The binder, an antibody Fv, covered two adjoining surfaces of a YebG family protein from Gammaproteobacteria: a strand with backbone groups available for hydrogen bonding, and helices bearing both hydrophobic and acidic side chains. All structures and outcomes here were computed, and none was tested experimentally.

Target sequence: MAVEVQYRVVRNGIEKMTFTNKKEADAYDRLLDLAEHIETVLEQAPVSLNEQDREALALFLAQHQAELSGPKKTPARKAAKTAPEAAKAVA

Starting design: VH: QVQLVQSGAEVKKPGASVKVSCKASGYYFGLYTINWVRQAPGQGLEWMGDIYTDIGNTQYDKKFQGRVTMTRDTSISTAYMELSRLRSDDTAVYYCARDNRLSTYDPSMDVWGQGTTVTVSS VL: DIQMTQSPSFLSASVGDRVTITCRASQGIQKVLAWYQQKPEKAPKRLIYAASSLQSGVPSRFSGSGSGTEFTLTISSLQPEDFATYYCQQGFTVQLTFGQGTKLEIK

Co-folded model of the target and the binder:
């Protein structure tokens, strides 16, 4: 290839990660924004969390944002879809 | 308890490939980056690259670009490092180590695997 | 790439001594520096992150300081179990780099 493009995500001057795909870089950057926002909300939580656990929880919730919009719907089709391929990888 | 358990020692001939595994337990695998760091006998630590386990994005040190492939299988919380076209100077202990790239402070490695000795005999 | 240079490369000291190891970066890295201890035939263990934050479970005799290009690791009262090799590591860039190491021997 004659030209290589890299997208670098930088926070407070610190290089966090590089991507070759702009959409992935932008998604990662939005993930960090959401995680930071969730962390500020968690500062008001009615439980005590140390800083490391608060950051981890905020990131976890950010990564799973789509699942937080409501309870999972029952699939229109039956149980064949409830056996995730990932479960077989335990072997 | 947070653990990284690596596959066993390997003996290889020059020109072969090796694939080392790193199984994580005790934490949510997708929150962290897995780094690979090697140490030749009597030498210091050398960063090889990393993989962001959520989406599989990788970053390699230029010294290993083209010879290293880092992958993961999230269903079994396991990361892999494969090094091809082995040379005698690839003889080293290979470590996996996790960091939280999303930390506001820095990427550094809080938990390390026990290491995998790879010997490349000429 | 950011070069990390440790000094000294080798240090001999007695139990109870105060020991200081220095790490210099080839360019400013803010406080994005970690310190590791490695004993023979063992994996490294993180002691310090963010230049001065002590890893949980690490004895308080270990401390770190510095910013920019100059960093120190201090052991305030050396213990026999502190015989090891110590490495600094910058995380300011995506490409992580380690210092060459400091081997600490107990007299």
């Amino acid at each position: 290839m004659a030209v290589e493009v890299q997208y670098r995500v930088v926070r407070n001057g610190i290089e966090k990660m590089t991507f070759t795909n702009k959409k992935e870089a932008d998604a990662y950057d939005r993930l960090l924004d959401l995680a930071e926002h969730i962390e500020t909300v968690l500062e008001q939580a009615p439980v005590s969390l140390n800083e490391q656990d608060r950051e981890a929880l905020a990131l976890f919730l950010a990564q799973h944002q789509a699942e937080l919009s409501g309870p999972k719907k029952t699939p229109a089709r039956k149980a064949a879809k409830t056996a995730p391929e990932a479960a077989k990888a335990v072997a | 308890q947070v653990q990284l358990v690596q596959s066993g020692a390997e003996v290889k001939k020059p020109g072969a490939s090796v694939k080392v595994s790193c199984k994580a337990s005790g934490y949510y695998f997708g929150l962290y980056t897995i780094n690979w760091v090697r140490q030749a006998p009597g030498q210091g630590l050398e960063w090889m690259g990393d993989i962001y386990t959520d989406i599989g994005n990788t970053q390699y040190d230029k010294k290993f670009q083209g010879r290293v492939t880092m992958t993961r299988d999230t269903s079994i919380s396991t990361a892999y490092m494969e090094l091809s076209r082995l040379r005698s100077d690839d003889t080293a202990v290979y470590y996996c180590a996790r960091d939280n790239r999303l930390s506001t402070y820095d990427p550094s490695m809080d938990v390390w695997g026990q290491g995998t000795t790879v010997t490349v005999s000429s | 790439d950011i070069q990390m240079t440790q000094s000294p490369s080798f240090l001999s000291a007695s139990v109870g001594d105060r020991v200081t190891i220095t790490c210099r970066a080839s360019q400013g890295i803010q406080k994005v520096l970690a310190w590791y201890q490695q004993k023979p035939e063992k994996a490294p263990k993180r002691l310090i992150y963010a230049a001065s934050s002590l890893q949980s479970g690490v004895p308080s005799r270990f401390s770190g300081s510095g910013s920019g290009t100059e960093f120190t690791l201090t052991i305030s009262s050396l213990q026999p179990e502190d015989f090891a090799t110590y490495y600094c590591q910058q995380g300011f860039t995506v490409q992580l780099t380690f210092g060459q190491g400091t081997k600490l021997e107990i007299k």

Numbering is sequential along each chain rather than by an antibody scheme. Binder residues carry VH or VL, and all others belong to the target. Each variant was made from the template, the best design up to that point, and compared with it.

## Variant 1: VH Gly30Leu and Gln59Ile

In the starting design, the backbone of VH Gly30 hydrogen-bonded to Gln63, while VH Gln59 lay against Met17 and hydrogen-bonded to Thr18. With leucine and isoleucine in their places, predicted affinity fell sharply. The Gln63 and Met17 contacts survived, but the Thr18 bonds disappeared and the binder shifted. Isoleucine's lack of a polar group may have mattered, although the two replacements were not separated.

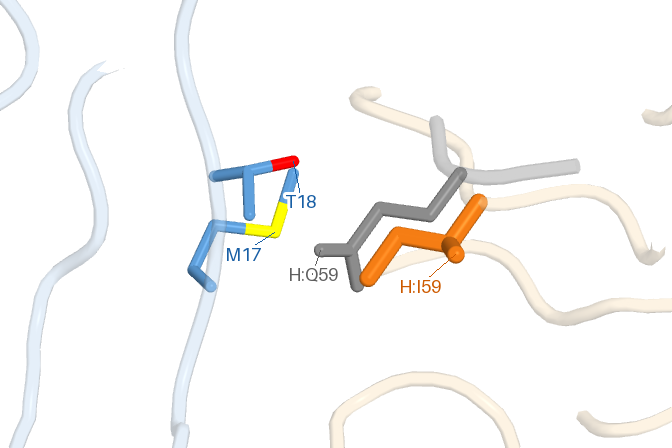
VH Gln59Ile beside Met17 and Thr18, with the old side chain gray, the new one orange and target residues blue. Here and below, any dashes link polar atoms that lie close in one sampled model; a bond that most other predictions lack is treated as absent in the text.

## Variant 2: VH Asn57Asp

Aspartate replaced VH Asn57 in CDR-H2, which touched Met17 and Phe19 and hydrogen-bonded to the Thr18 backbone. The change was predicted to impair binding severely, and no reliable binding mode emerged. Aspartate has nearly the same shape, so its charge or the loss of the amide's hydrogen-bond donor was probably responsible.

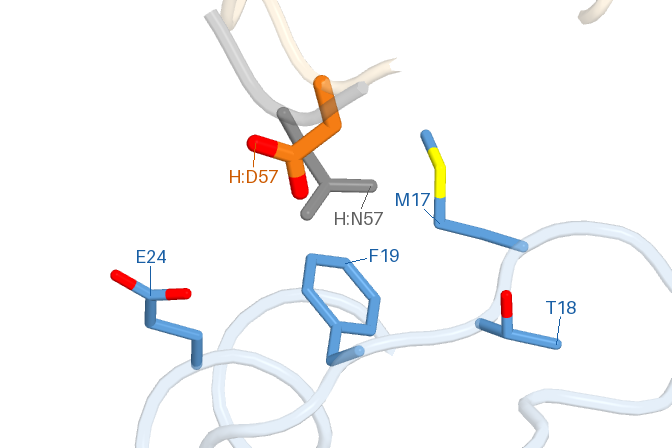
VH Asn57Asp with Met17, Thr18, Phe19 and Glu24.

## Variant 3: VH Leu31Phe and Leu102Arg

VH Leu31, resting on Ala56, Leu59 and Phe60, became phenylalanine, and VH Leu102, against the target's Tyr28, Leu32 and Leu59, became arginine. Predicted affinity was about the same. Both kept their partners, and the arginine added a hydrogen bond to target Tyr28. The binder also shifted and lost bonds to Thr18, so gains and losses may have cancelled.

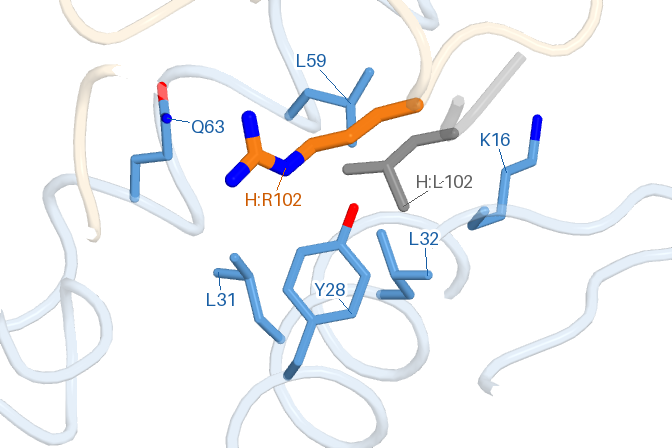
VH Leu102Arg among target residues including Tyr28, Leu32 and Leu59.

## Variant 4: VH Ser103Asp and VL Phe92Tyr

Aspartate replaced VH Ser103, whose backbone bonded to Lys16, and tyrosine replaced VL Phe92, which covered Gly13 and Ile14 and paired with the Glu15 backbone. Predicted affinity was far lower. The binder could not be placed with confidence, leaving no contacts to interpret. Repulsion between the aspartate and the target's glutamates was one possible cause.

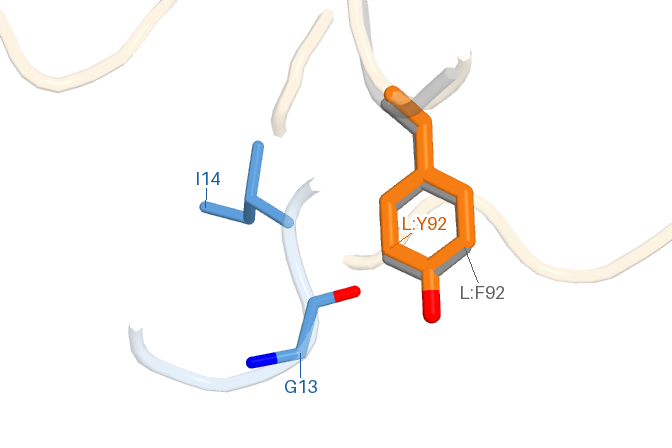
VL Phe92Tyr near Gly13 and Ile14, with the variant laid onto the template's pose.

## Variant 5: VH Thr53Ala and Thr104Arg

VH Thr53, which had no consistent target contact, became alanine, and VH Thr104 in CDR-H3, which hydrogen-bonded to Glu55, became arginine. Predicted affinity increased, and this variant became the template. The arginine formed salt bridges with Glu39 and Glu55 and bonded to Glu55 through its backbone, while the alanine still lacked a partner. A long cationic side chain reaching the acidic patch was the likelier explanation, though neither replacement was tested alone.

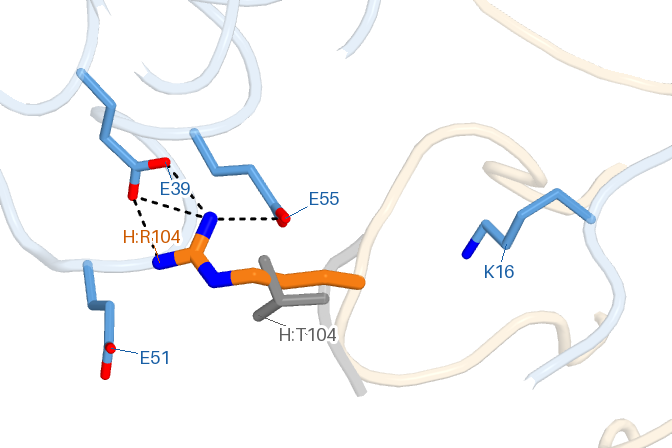
VH Thr104Arg with Lys16, Glu39, Glu51 and Glu55.

## Variant 6: VH Tyr105Arg

The neighboring VH Tyr105, lying against Glu51 and Glu55, was changed to arginine. This replacement was expected to enhance affinity and was carried forward. Arginine preserved that packing and added salt bridges to Glu39, Glu51 and Glu55, which apparently outweighed its closeness to the positively charged Arg54.

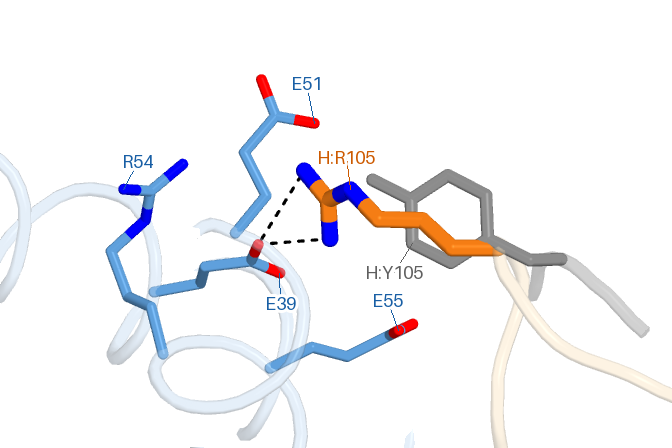
VH Tyr105Arg with Glu39, Glu51, Arg54 and Glu55.

## Variant 7: VH Ser103Lys and Arg105His

Lysine replaced VH Ser103, which now bonded to both Lys16 and Glu55, and histidine replaced VH Arg105 at the glutamate cluster. Predicted affinity decreased. The lysine lay along Glu55 without forming a salt bridge, the histidine touched Ile14 instead of the glutamates, and CDR-H1 lost bonds to Gln63 and His64. Positive charge placed elsewhere in the loop seemingly could not stand in for the arginine.

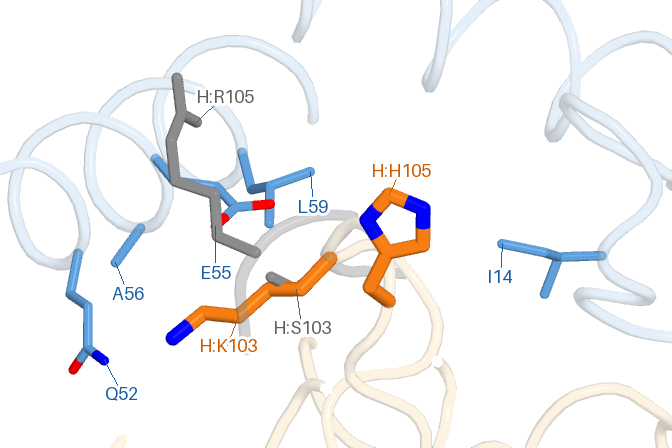
VH Ser103Lys and Arg105His near Ile14, Gln52 and Glu55, with the template laid onto the new pose.

## Variant 8: VH Arg104Tyr and Arg105Val

VH Arg104 and VH Arg105, which together engaged Glu39, Glu51 and Glu55, became tyrosine and valine. The pair was expected to reduce affinity. Tyrosine rested on Glu36 and made a backbone bond to Lys16, while valine only grazed Ile14 and Lys16. These contacts were probably too little to offset the lost salt bridges.

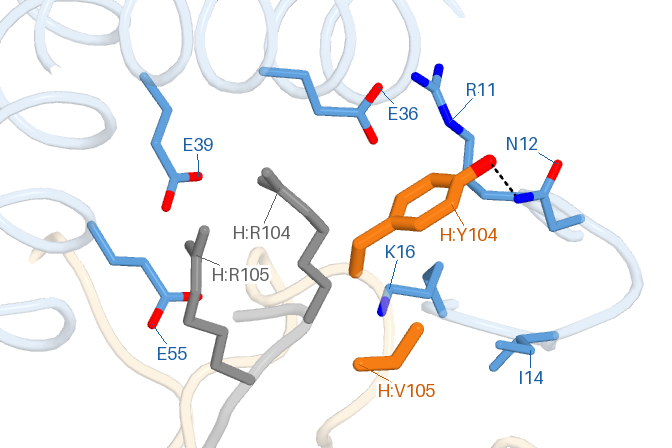
VH Arg104Tyr and Arg105Val with Ile14, Lys16, Glu36, Glu39 and Glu55.

## Variant 9: VH Arg105Lys

Lysine took the place of VH Arg105, the partner of Glu39, Glu51 and Glu55. Predicted affinity fell. Despite its identical charge, lysine paired only with Glu51. Arginine's broad guanidinium group can hydrogen-bond in several directions, which likely suited the cluster better than a single amino group.

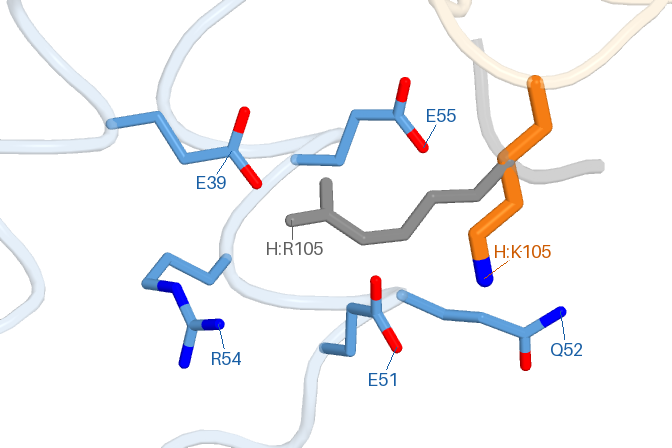
VH Arg105Lys with Glu39, Glu51, Gln52, Arg54 and Glu55.

## Variant 10: VH Gly30Ser

Serine was introduced at VH Gly30, whose backbone bonded to Gln63. Predicted affinity hardly moved, and the template was kept. The same bond persisted, as might be expected of a contact that needs no side chain.

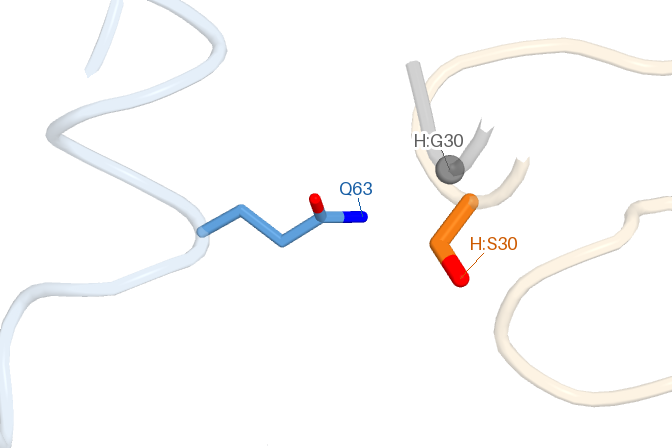
VH Gly30Ser beside Gln63.

## Variant 11: VL Thr93Ser

VL Thr93 in CDR-L3, which leaned on Glu15, was trimmed to serine. There was no appreciable change in predicted affinity. Serine exchanged that packing for a hydrogen bond to Glu15, apparently an even trade.

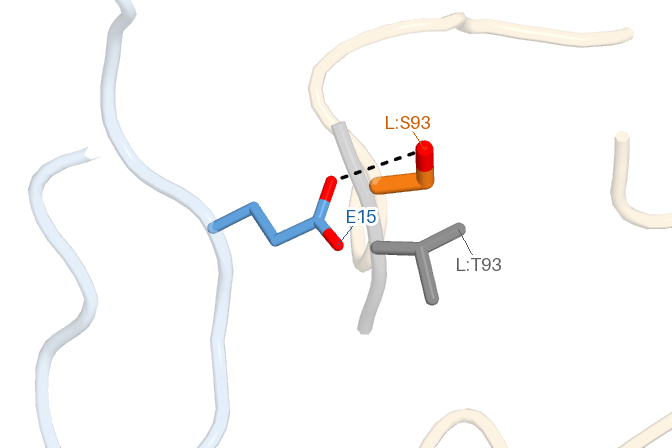
VL Thr93Ser beside Glu15.

## Variant 12: VH Arg101Glu

Glutamate replaced VH Arg101, which hydrogen-bonded to Lys16 and lay across Lys16 and Met17. The charge reversal was predicted to impair binding. Glutamate made only glancing contact with Lys16, Met17 and target Tyr28, and VH Arg104 lost its backbone bond to Glu55. The shorter side chain, unable to donate a hydrogen bond, probably anchored CDR-H3 less well to the strand.

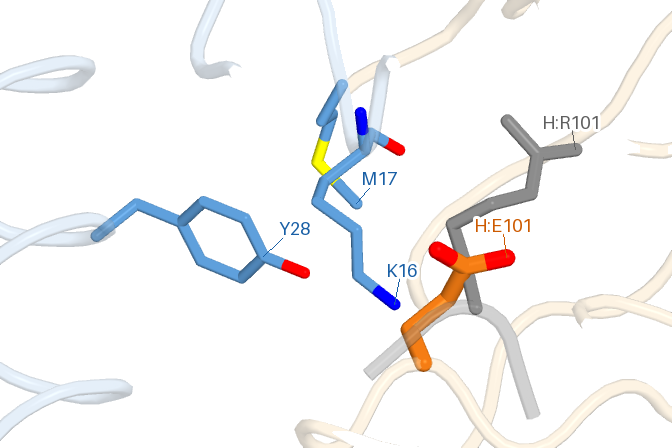
VH Arg101Glu with the target's Lys16, Met17 and Tyr28.

## Variant 13: VL Phe92Tyr

VL Phe92, in contact with Gly13, Ile14 and the Glu15 backbone, was changed to tyrosine on its own. Predicted affinity stayed level. Tyrosine retained those contacts and added a hydrogen bond to the Gly13 backbone, without evident benefit. This pointed to VH Ser103Asp as the harmful replacement in variant 4, although the template had since changed.

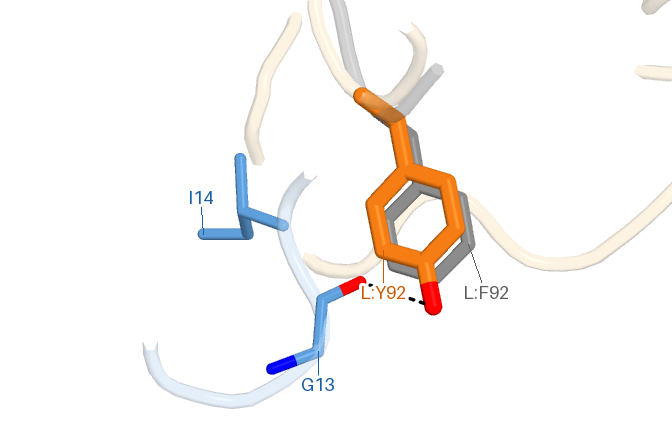
VL Phe92Tyr beside Gly13 and Ile14.

## Variant 14: VH Leu31Pro and Arg105Leu

Proline replaced VH Leu31, which sat on Ala56 and Leu59, and leucine replaced VH Arg105 amid the glutamates. Predicted affinity was similar to the template's. Proline touched Gln63, and CDR-H1 lost its bonds to Gln63 and His64. Leucine settled against Glu51, Gln52 and Glu55, with a backbone bond to Glu55. Such packing may partly substitute for salt bridges, but the contacts did not fully explain the result.

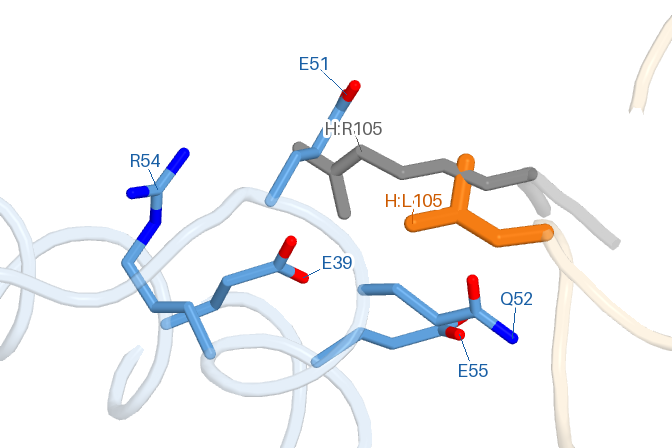
VH Arg105Leu with Glu39, Glu51, Gln52, Arg54 and Glu55.

## Variant 15: VH Tyr28Ser and Asn57Tyr

VH Tyr28, which contacted Phe60 and His64, became serine, and VH Asn57, which touched Phe19 and bonded to the Thr18 backbone, became tyrosine. Predicted affinity decreased greatly. Serine kept only Phe60. The new tyrosine bonded to the backbones of Thr18 and Thr20, but the binder moved, VH Gln59 lost its Thr18 bond, and VH Asp106 came near the like-charged Glu55. A bulky ring beside the strand may have forced this rearrangement.

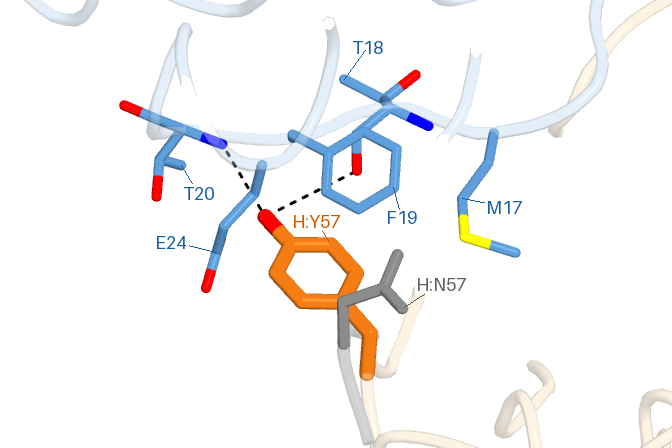
VH Asn57Tyr with Met17, Thr18, Phe19, Thr20 and Glu24.

## Variant 16: VH Thr33Phe

VH Thr33 in CDR-H1, which only brushed Met17, became phenylalanine. Predicted affinity rose, and the replacement joined the template. The ring packed against Met17, and nearby contacts rearranged: VH Tyr52 gained a hydrogen bond to target Tyr28, while VH Gln59 traded its Thr18 bond for packing. Methionine interacts well with aromatic rings, so fuller coverage of Met17 was the likely benefit.

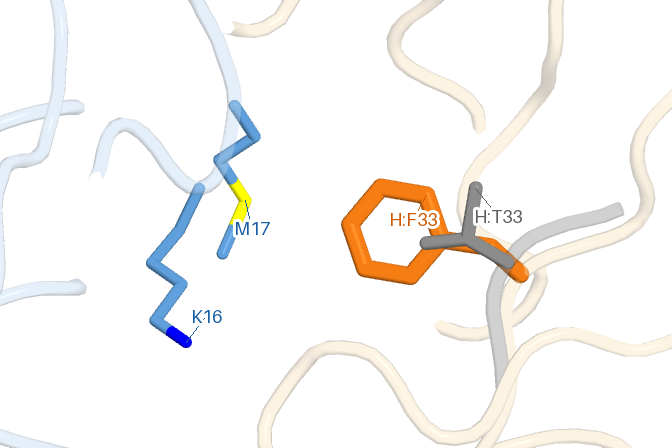
VH Thr33Phe with Lys16 and Met17.

## Variant 17: VH Tyr28Val

Valine replaced VH Tyr28, which lay against Phe60 and His64 and hydrogen-bonded to the latter. Predicted affinity was essentially unchanged, so tyrosine stayed. Valine held on to Phe60 alone, suggesting that the His64 contact was dispensable and that VH Asn57Tyr was the larger problem in variant 15.

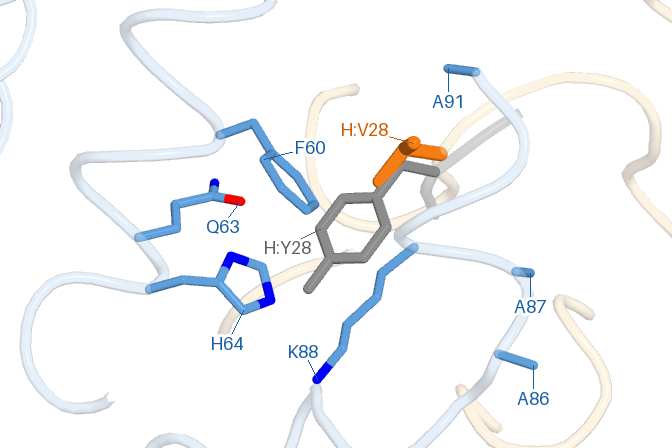
VH Tyr28Val with target residues including Phe60, Gln63 and His64.

## The resulting design and the target's preferences

The best design was variant 16, which carried VH Thr33Phe, Thr53Ala, Thr104Arg and Tyr105Arg. Its predicted affinity was far higher than the starting design's, and its interface was modelled with confidence.

Final design: VH: QVQLVQSGAEVKKPGASVKVSCKASGYYFGLYFINWVRQAPGQGLEWMGDIYADIGNTQYDKKFQGRVTMTRDTSISTAYMELSRLRSDDTAVYYCARDNRLSRRDPSMDVWGQGTTVTVSS VL: DIQMTQSPSFLSASVGDRVTITCRASQGIQKVLAWYQQKPEKAPKRLIYAASSLQSGVPSRFSGSGSGTEFTLTISSLQPEDFATYYCQQGFTVQLTFGQGTKLEIK

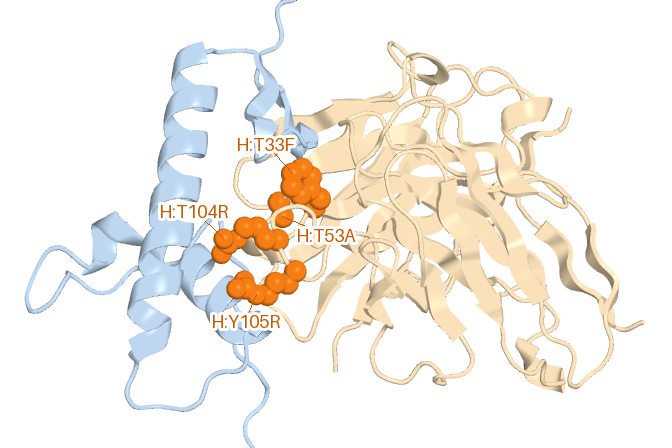
The final complex, with the target pale blue, the binder pale orange and side chains that differ from the start as orange spheres.

At the acidic patch of Glu39, Glu51 and Glu55, the predictions favored arginine at VH 104 and VH 105. Charge alone seemed insufficient at VH 105, where lysine fell short and leucine was tolerated in one paired variant. Along the strand, they favored an aromatic ring at VH 33 over Met17, arginine at VH 101 against Lys16, and a small neutral amide at VH 57 beside Thr18. The case for glutamine at VH 59 was less certain, resting on a paired replacement.

There was more freedom at VH 28, VH 31 and VH 102, which covered hydrophobic parts of the helices, and conservative changes at VH 30, VL 92 and VL 93 made little difference. The predictions argued against acidic residues at VH 57, VH 101 and probably VH 103, against removing both arginines from the acidic patch, and, more tentatively, against a bulky side chain at VH 57.